The starting design was a 67-residue, three-helix minibinder set against an anaerobic benzoate catabolism transcriptional regulator from Robinsoniella, or possibly one domain of that protein. Every structure and binding outcome described here was computed rather than measured.

Target sequence: MTIDYTAIGRRIRAMRLTQKITQERLAEQVDISTPHLSNIERGVTHVSLPTLITIANALHTTVDNLLCDSLPEAKSFYVKELRDLLNDCDEKELRILTETLRSLKSSLQDTYGQ

Starting binder: SPDDRLIAKMAGIVRRRIERNSPSTARLIVRVVAPAARYAAPSIPNGPDIARRFLDRVDRAYARKLQ

The binder's first helix lay along the target's C-terminal helix, with L6, M10, I13 and V14 covering a stretch that includes target L104 and L108. Its second helix crossed target L82, L85, I96 and L97 and continued toward target Y78 and R11. The following loop reached target Y112, and the third helix met the target's N-terminal region. Each variant was built on the reference, meaning the best design up to that point, and compared with it.

## Variant 1: R17Q

The takeaway for R17Q was that predicted binding improved. In helix 1, the arginine had rested against target E99 and hydrogen-bonded to target T100. The glutamine simply leaned on T100, so a shorter, neutral polar side chain apparently sufficed there. Helix 2 also adjusted, gaining contact with target Y78, L82 and L85 while giving up backbone hydrogen bonds to target R10 and R11. The benefit may therefore have come partly from how the whole binder settled. R17Q was carried into the reference.

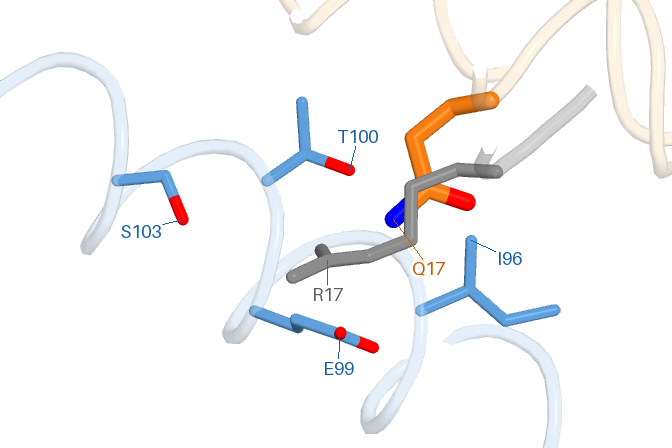
R17Q is shown with the old side chain in gray, the new one in orange, and target I96, E99, T100 and S103 in blue. In every panel, a dashed line is a polar contact in that particular model; the text follows the consensus of the predictions, so the two can differ.

## Variant 2: P2N, A36M, P45Y

Engineered into the reference, P2N, A36M and P45Y greatly loosened predicted binding. The helix 2 alanine had sat against target L82, whereas the methionine reached target L101, and the binder moved. Loop residue P45 had lain on target Y112, but the tyrosine found no lasting partner, and N2 lost the proline's faint contact with target T111. Crowding at 36 was plausible, though the mutations could not be separated. None was kept.

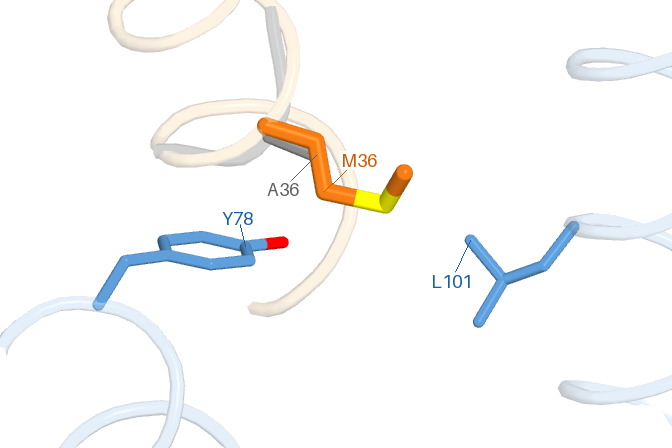
A36M is shown near target Y78 and L101, with the old binder superposed on the new pose.

## Variant 3: Y39H

With Y39H, the complex was predicted to be much less stable. This helix 2 tyrosine had spread across target K75, Y78 and V79. The histidine retained only Y78 of these and hydrogen-bonded to target R11, as the binder repositioned and lost contacts with target E81 and L85. The new polar bonds seemed a poor exchange for a large ring covering that patch, and the tyrosine stayed.

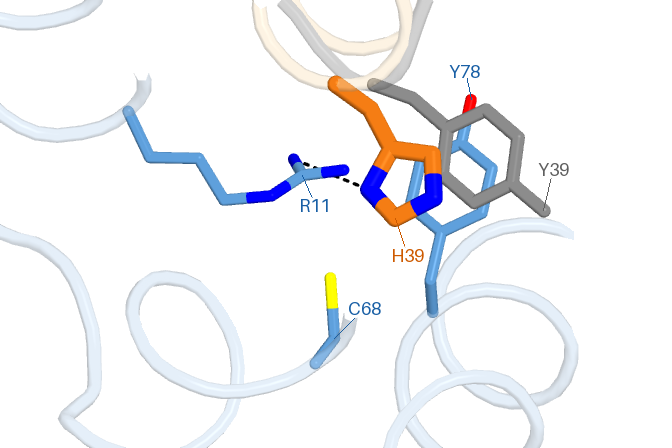
Y39H is shown with target R11, C68 and Y78, the old binder overlaid on the new pose.

## Variant 4: K9R, P35A, R38G

Together, K9R, P35A and R38G were favorable for predicted binding. In helix 1, R9 preserved the lysine's salt bridge to target D110 and added a hydrogen bond to target S107. In helix 2, A35 kept the proline's contacts with target E81 and L82 but left target Y78, and G38 withdrew almost entirely from that same ring. Binder V33 also regained target L104. Removing a mid-helix proline and making room beside Y78 could both have helped, although this variant could not apportion the credit. All three joined R17Q in the reference.

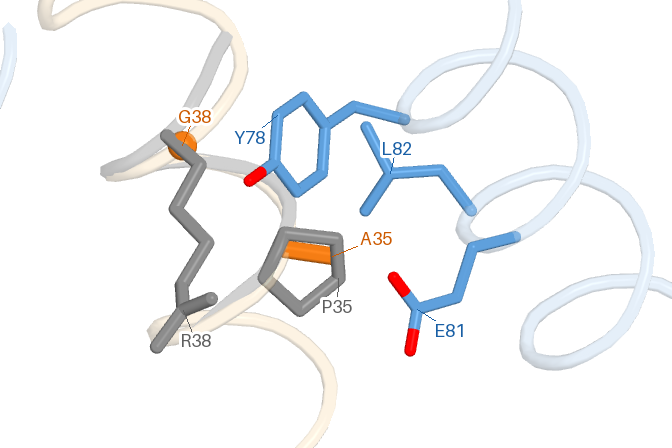
P35A and R38G are shown beside target Y78, E81 and L82, with the old binder superposed on the new pose.

## Variant 5: L6I, G38D, P42V

For L6I, G38D and P42V, the upshot was a sharp deterioration in predicted binding. The helix 1 leucine had touched target S107, L108, T111 and Y112, and the isoleucine no longer reached Y112. D38 put a charge against target Y78, where glycine had left room. At the end of helix 2, V42 traded the proline's contact with target C68 and backbone hydrogen bond to target R11 for target K75 and Y78. Any of these might have been costly, and the set was dropped.

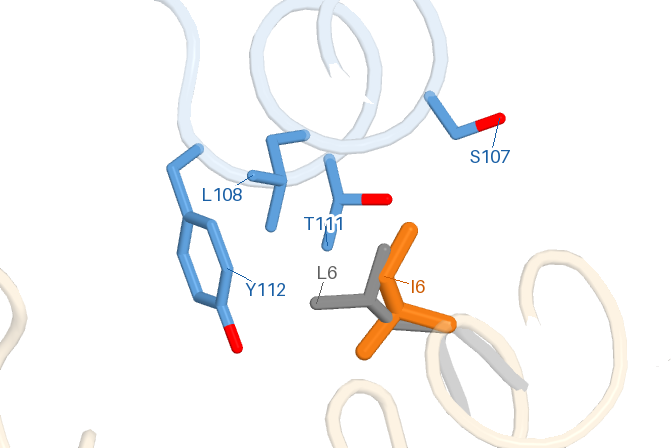
L6I is shown among target S107, L108, T111 and Y112, with the old binder overlaid on the new pose.

## Variant 6: L28N, I29V, A41G

Introducing L28N, I29V and A41G into helix 2 weakened modelled binding severely. L28 had nestled against target C89, E93 and L97, which the polar asparagine only grazed. V29 met target L97 in place of I96, while position 41 remained marginal. The binder changed position, and its M10 came away from target L104 and L108. Lost hydrophobic cover was a likely cause, though no single mutation was isolated. The reference was unchanged.

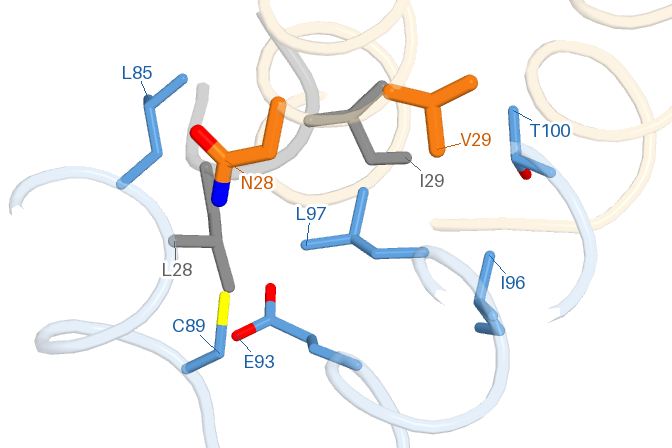
L28N and I29V are shown with target L85, C89, E93, I96, L97 and T100.

## Variant 7: A35W

Once the binder acquired A35W, the computed complex was far less stable. The alanine had fitted against target E81 and L82. The tryptophan contacted target Y78, L82 and L85 and hydrogen-bonded to the Y78 backbone, but binder Y39, a turn further along helix 2, lost target K75 and V79. The bulky indole probably made its contacts at that neighbor's expense. Alanine was retained.

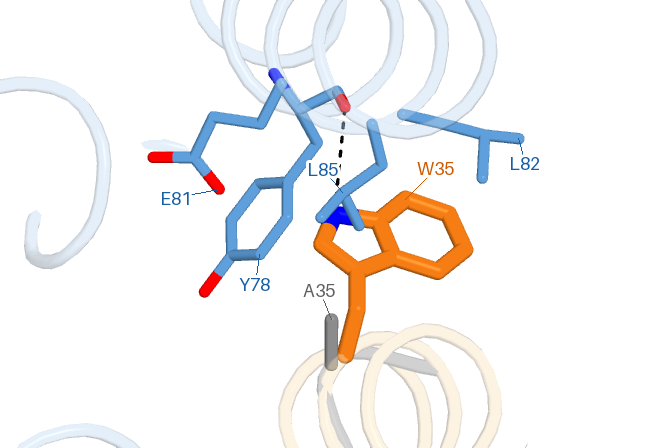
A35W is shown with target Y78, E81, L82 and L85, the old binder superposed on the new pose.

## Variant 8: L28F

L28F was strongly unfavorable for predicted binding. The phenylalanine kept the leucine's contacts with target C89 and E93 but lay against target L85 instead of L97. Hydrophobicity alone was evidently insufficient at this helix 2 site, and leucine's branched shape may have reached L97 where a flat ring could not. Leucine stayed.

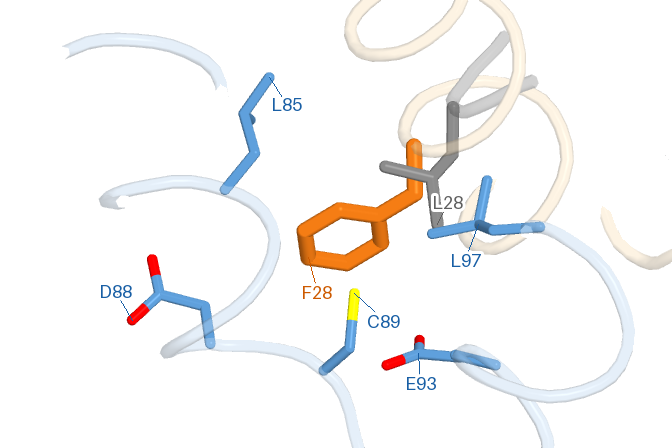
L28F is shown among target L85, D88, C89, E93 and L97.

## Variant 9: I13L, P42K, P48Q

The result of I13L, P42K and P48Q was that predicted binding deteriorated. In helix 1, L13 retained target S103 but lost the isoleucine's hold on target L104. K42 left target R11 and C68 for target K75, bringing like charges together. In helix 3, Q48 did not maintain the proline's contact with target N65. Each mutation gave something up, so the cost could have been shared, and none went forward.

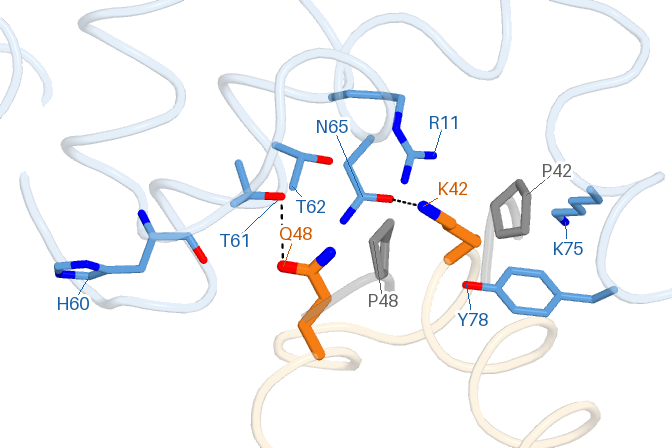
P42K and P48Q are shown with target R11, H60, T61, T62, N65, K75 and Y78.

## Variant 10: M10L

Built into the reference, M10L loosened predicted binding substantially. The methionine had bridged target L104 and L108, whereas leucine reached only L104. Its helix 1 neighbors I13 and V14 also lost L104, and a new salt bridge from binder R31 to target E81 did not compensate. The longer, unbranched methionine seemed to let the helix sit properly on both target leucines, and it was kept.

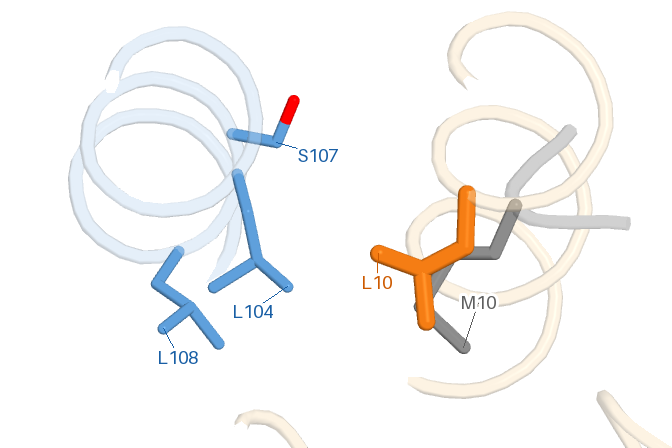
M10L is shown against target L104, S107 and L108.

## Variant 11: R9N, R20Y, N46H

Given R9N, R20Y and N46H, the complex was expected to be less stable. N9 appeared too short to replace the arginine's bonds to target S107 and D110, and it lacked the charge for a salt bridge. Y20 lost what little contact R20 had with target E99. In the loop, H46 gave up the asparagine's hydrogen bonds to target T61 and N65. The binder slid, shedding hydrophobic contacts along helix 1, perhaps because polar anchors had gone from two separate places. The variant was set aside.

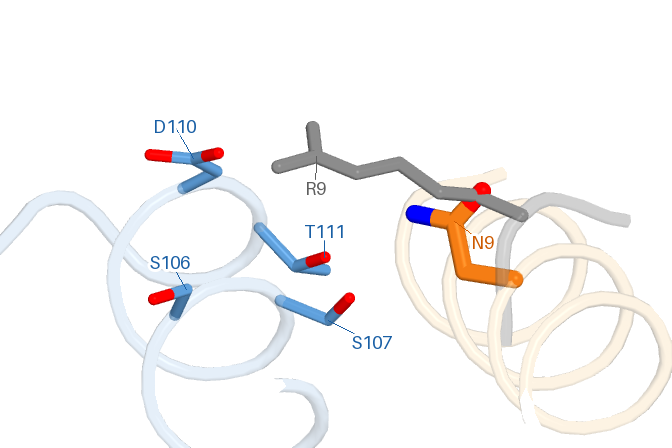
R9N is shown near target S106, S107, D110 and T111.

## Variant 12: A41V, P42L, D49N

A41V, P42L and D49N were collectively unfavorable for modelled binding. L42 kept the backbone hydrogen bond to target R11 but swapped target C68 for A74, K75 and Y78. Neither V41 in helix 2 nor N49 in helix 3 engaged the target, where their predecessors had brushed target R11 and N65, respectively. Further away, binder R9 lost target S107. These changes offered no clear single explanation, and the reference stood.

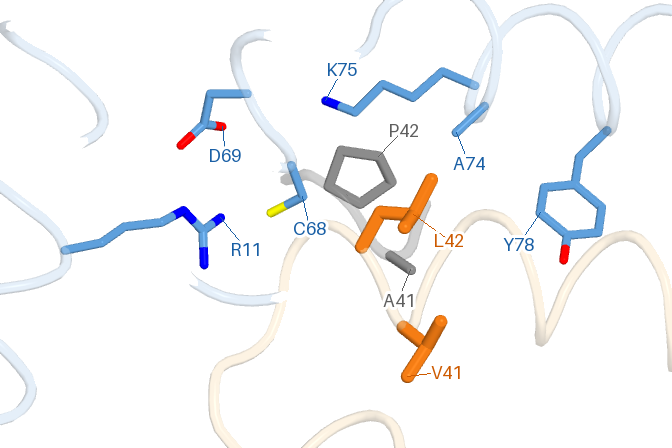
P42L and A41V are shown with target R11, C68, D69, A74, K75 and Y78.

## Variant 13: G38I

The takeaway for G38I was poorer predicted binding. The isoleucine pressed against target Y78, which glycine had scarcely approached, and the other contacts held. The contacts alone did not explain the loss, but a bulky side chain may have hindered helix 2 from settling beside that ring. Glycine remained.

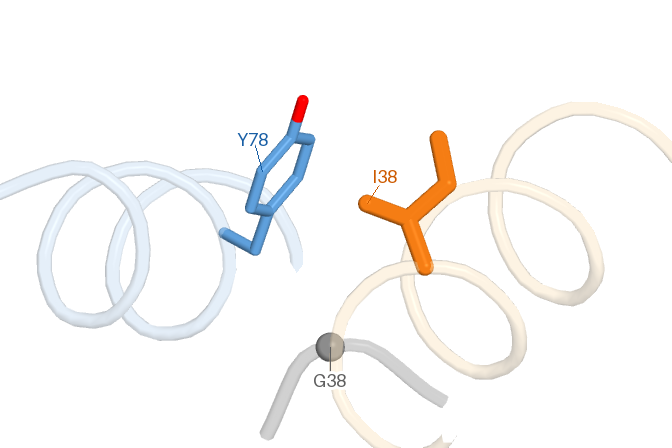
G38I is shown beside target Y78.

## Variant 14: R9K

Engineered into the reference, R9K essentially preserved predicted binding. Restoring the original helix 1 lysine removed the hydrogen bond to target S107 but kept the packing there and the salt bridge to target D110. A long, positive side chain seemed to be enough, which suggested that variant 4 owed its gain mainly to the helix 2 mutations. With no advantage in switching, the reference kept arginine.

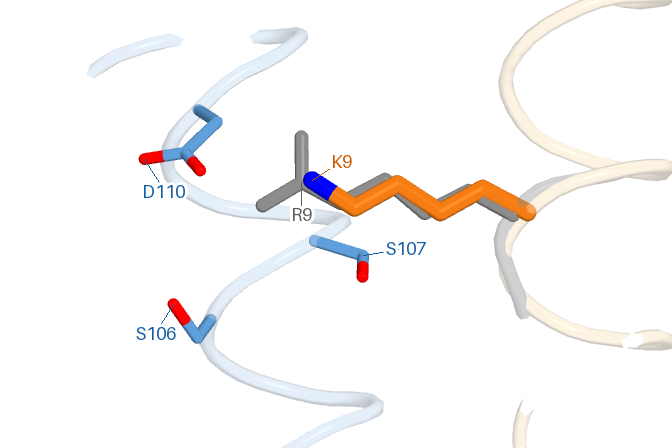
R9K is shown with target S106, S107 and D110.

## Variant 15: V14Q

With V14Q in the binder, the modelled complex became much less stable. The valine had rested on target L104, whereas the glutamine hydrogen-bonded to target S103. Along helix 1, I13 lost L104 as well and M10 lost target L108. A polar side chain apparently disrupted this hydrophobic cluster by more than its hydrogen bond could repay. Valine was retained.

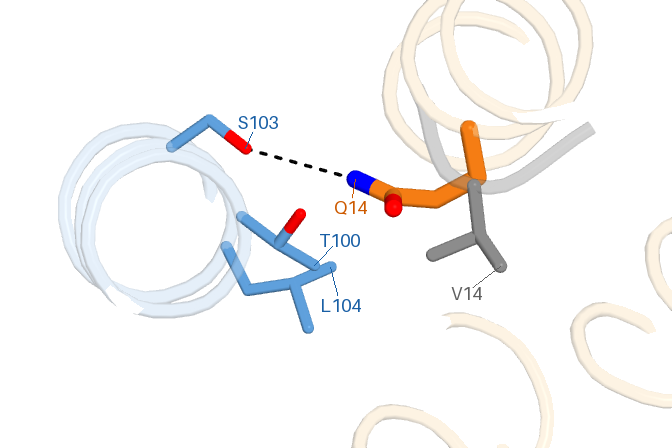
V14Q is shown near target T100, S103 and L104.

## Variant 16: L6F, Q17Y, A35G

The combination of L6F, Q17Y and A35G was highly unfavorable for predicted binding. The binder could not be placed reliably, so no new contacts could be interpreted. In the reference, L6 had fitted against target L108 and Y112, Q17 had met target T100 and hydrogen-bonded to E99, and A35 had touched target E81 and L82. Larger rings might have crowded helix 1, and another glycine might have destabilized helix 2, but both ideas were conjecture. None of the mutations was adopted.

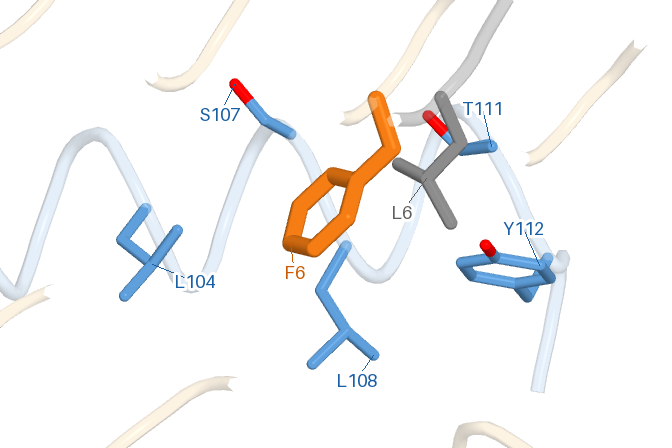
L6F is shown with target L104, S107, L108, T111 and Y112.

## Variant 17: A36Q

For A36Q, the verdict was a steep decline in predicted binding. Again the binder's placement was too uncertain to read. The helix 2 alanine had only lightly touched target L82 and L101, yet it faced a hydrophobic spot that probably had little room for a long polar side chain. That reading also fitted the methionine in variant 2, although other mutations had accompanied it. Alanine stayed.

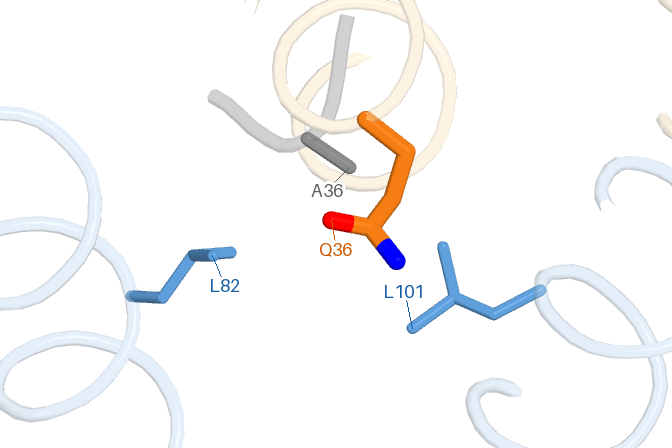
A36Q is shown near target L82 and L101, with the variant superposed on the earlier design's pose.

## Variant 18: Q17E, Y39L, P42Q

Added to the reference, Q17E, Y39L and P42Q loosened computed binding. E17 lost the glutamine's hydrogen bond to target E99, plausibly through charge repulsion. L39 still covered target K75, Y78 and V79, as the tyrosine had, while Q42 lost the backbone bond to target R11 and only skimmed its surroundings. The binder moved, and loop residue I44 left target L108. The cost of any one mutation remained unresolved, and all three were discarded.

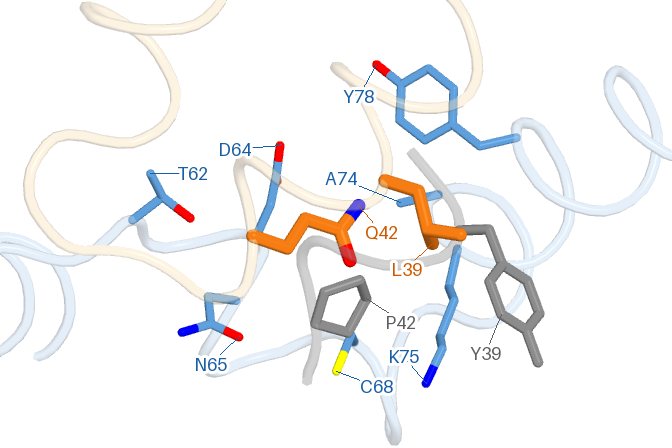
Y39L and P42Q are shown with target T62, D64, N65, C68, A74, K75 and Y78.

## Variant 19: G38R

When the binder took on G38R, the complex was predicted to be less stable. The original arginine returned to target Y78, while in helix 1, R9 lost its bonds to target S107 and D110. As with isoleucine, occupying this helix 2 position seemed to hurt despite the added contact. This reversal supported a real contribution from R38G in variant 4, and glycine was kept.

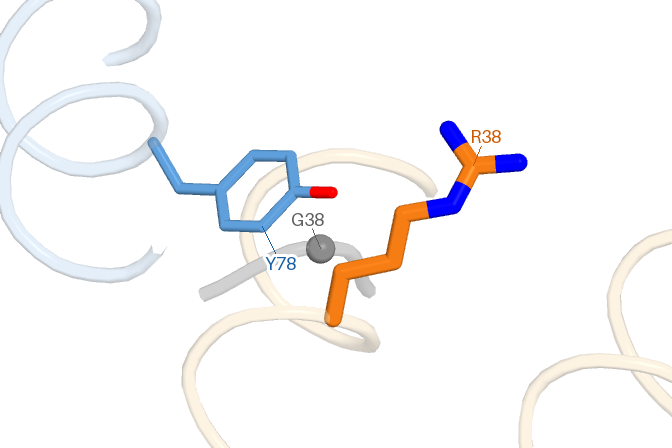
G38R is shown beside target Y78.

## The final design and what the target wants

The best design was variant 4, carrying K9R, R17Q, P35A and R38G. Its interface was modelled with confidence, and its predicted binding was far better than that of the starting design.

Final binder: SPDDRLIARMAGIVRRQIERNSPSTARLIVRVVAAAAGYAAPSIPNGPDIARRFLDRVDRAYARKLQ

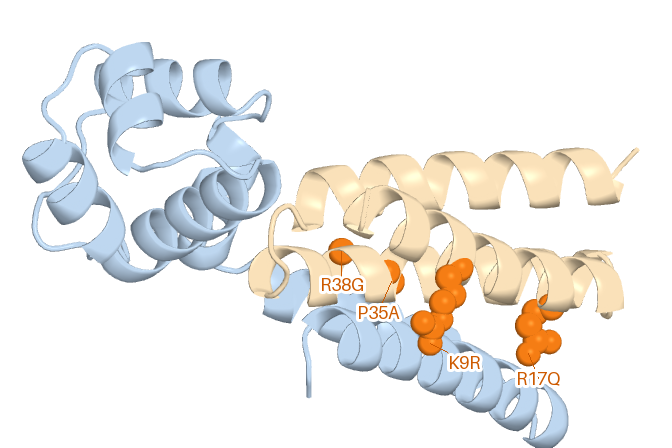
The whole final complex is shown with the target in pale blue, the binder in pale orange, and side chains that differ from the start as orange spheres.

The predictions favored closely fitted hydrophobic side chains on the target's C-terminal helix. Binder L6, M10, I13 and V14 covered the stretch from target L104 to Y112, supported by binder V33, I44 and F54, with the clearest evidence for methionine at 10 and valine at 14. At the margins, they favored lysine or arginine at binder position 9, opposite target D110, and neutral glutamine at 17, beside target E99 and T100.

Along helix 2, the preferred arrangement had binder L28 against target C89 and L97, V32 against target L85, L97 and L101, and Y39 across target K75, Y78 and V79. Between these anchors, small residues fared best: alanine at 35 and 36, and glycine at 38. Binder P42 and N46 hydrogen-bonded to the target's N-terminal portion, and every replacement scored against them was predicted to do worse, though always alongside other mutations.

The predictions argued against bulk at binder positions 35, 36 and 38, against polar side chains in the hydrophobic patches, and against assuming that one hydrophobic residue could stand in for another. A new hydrogen bond or extra contact did not pay when it displaced the packing around it.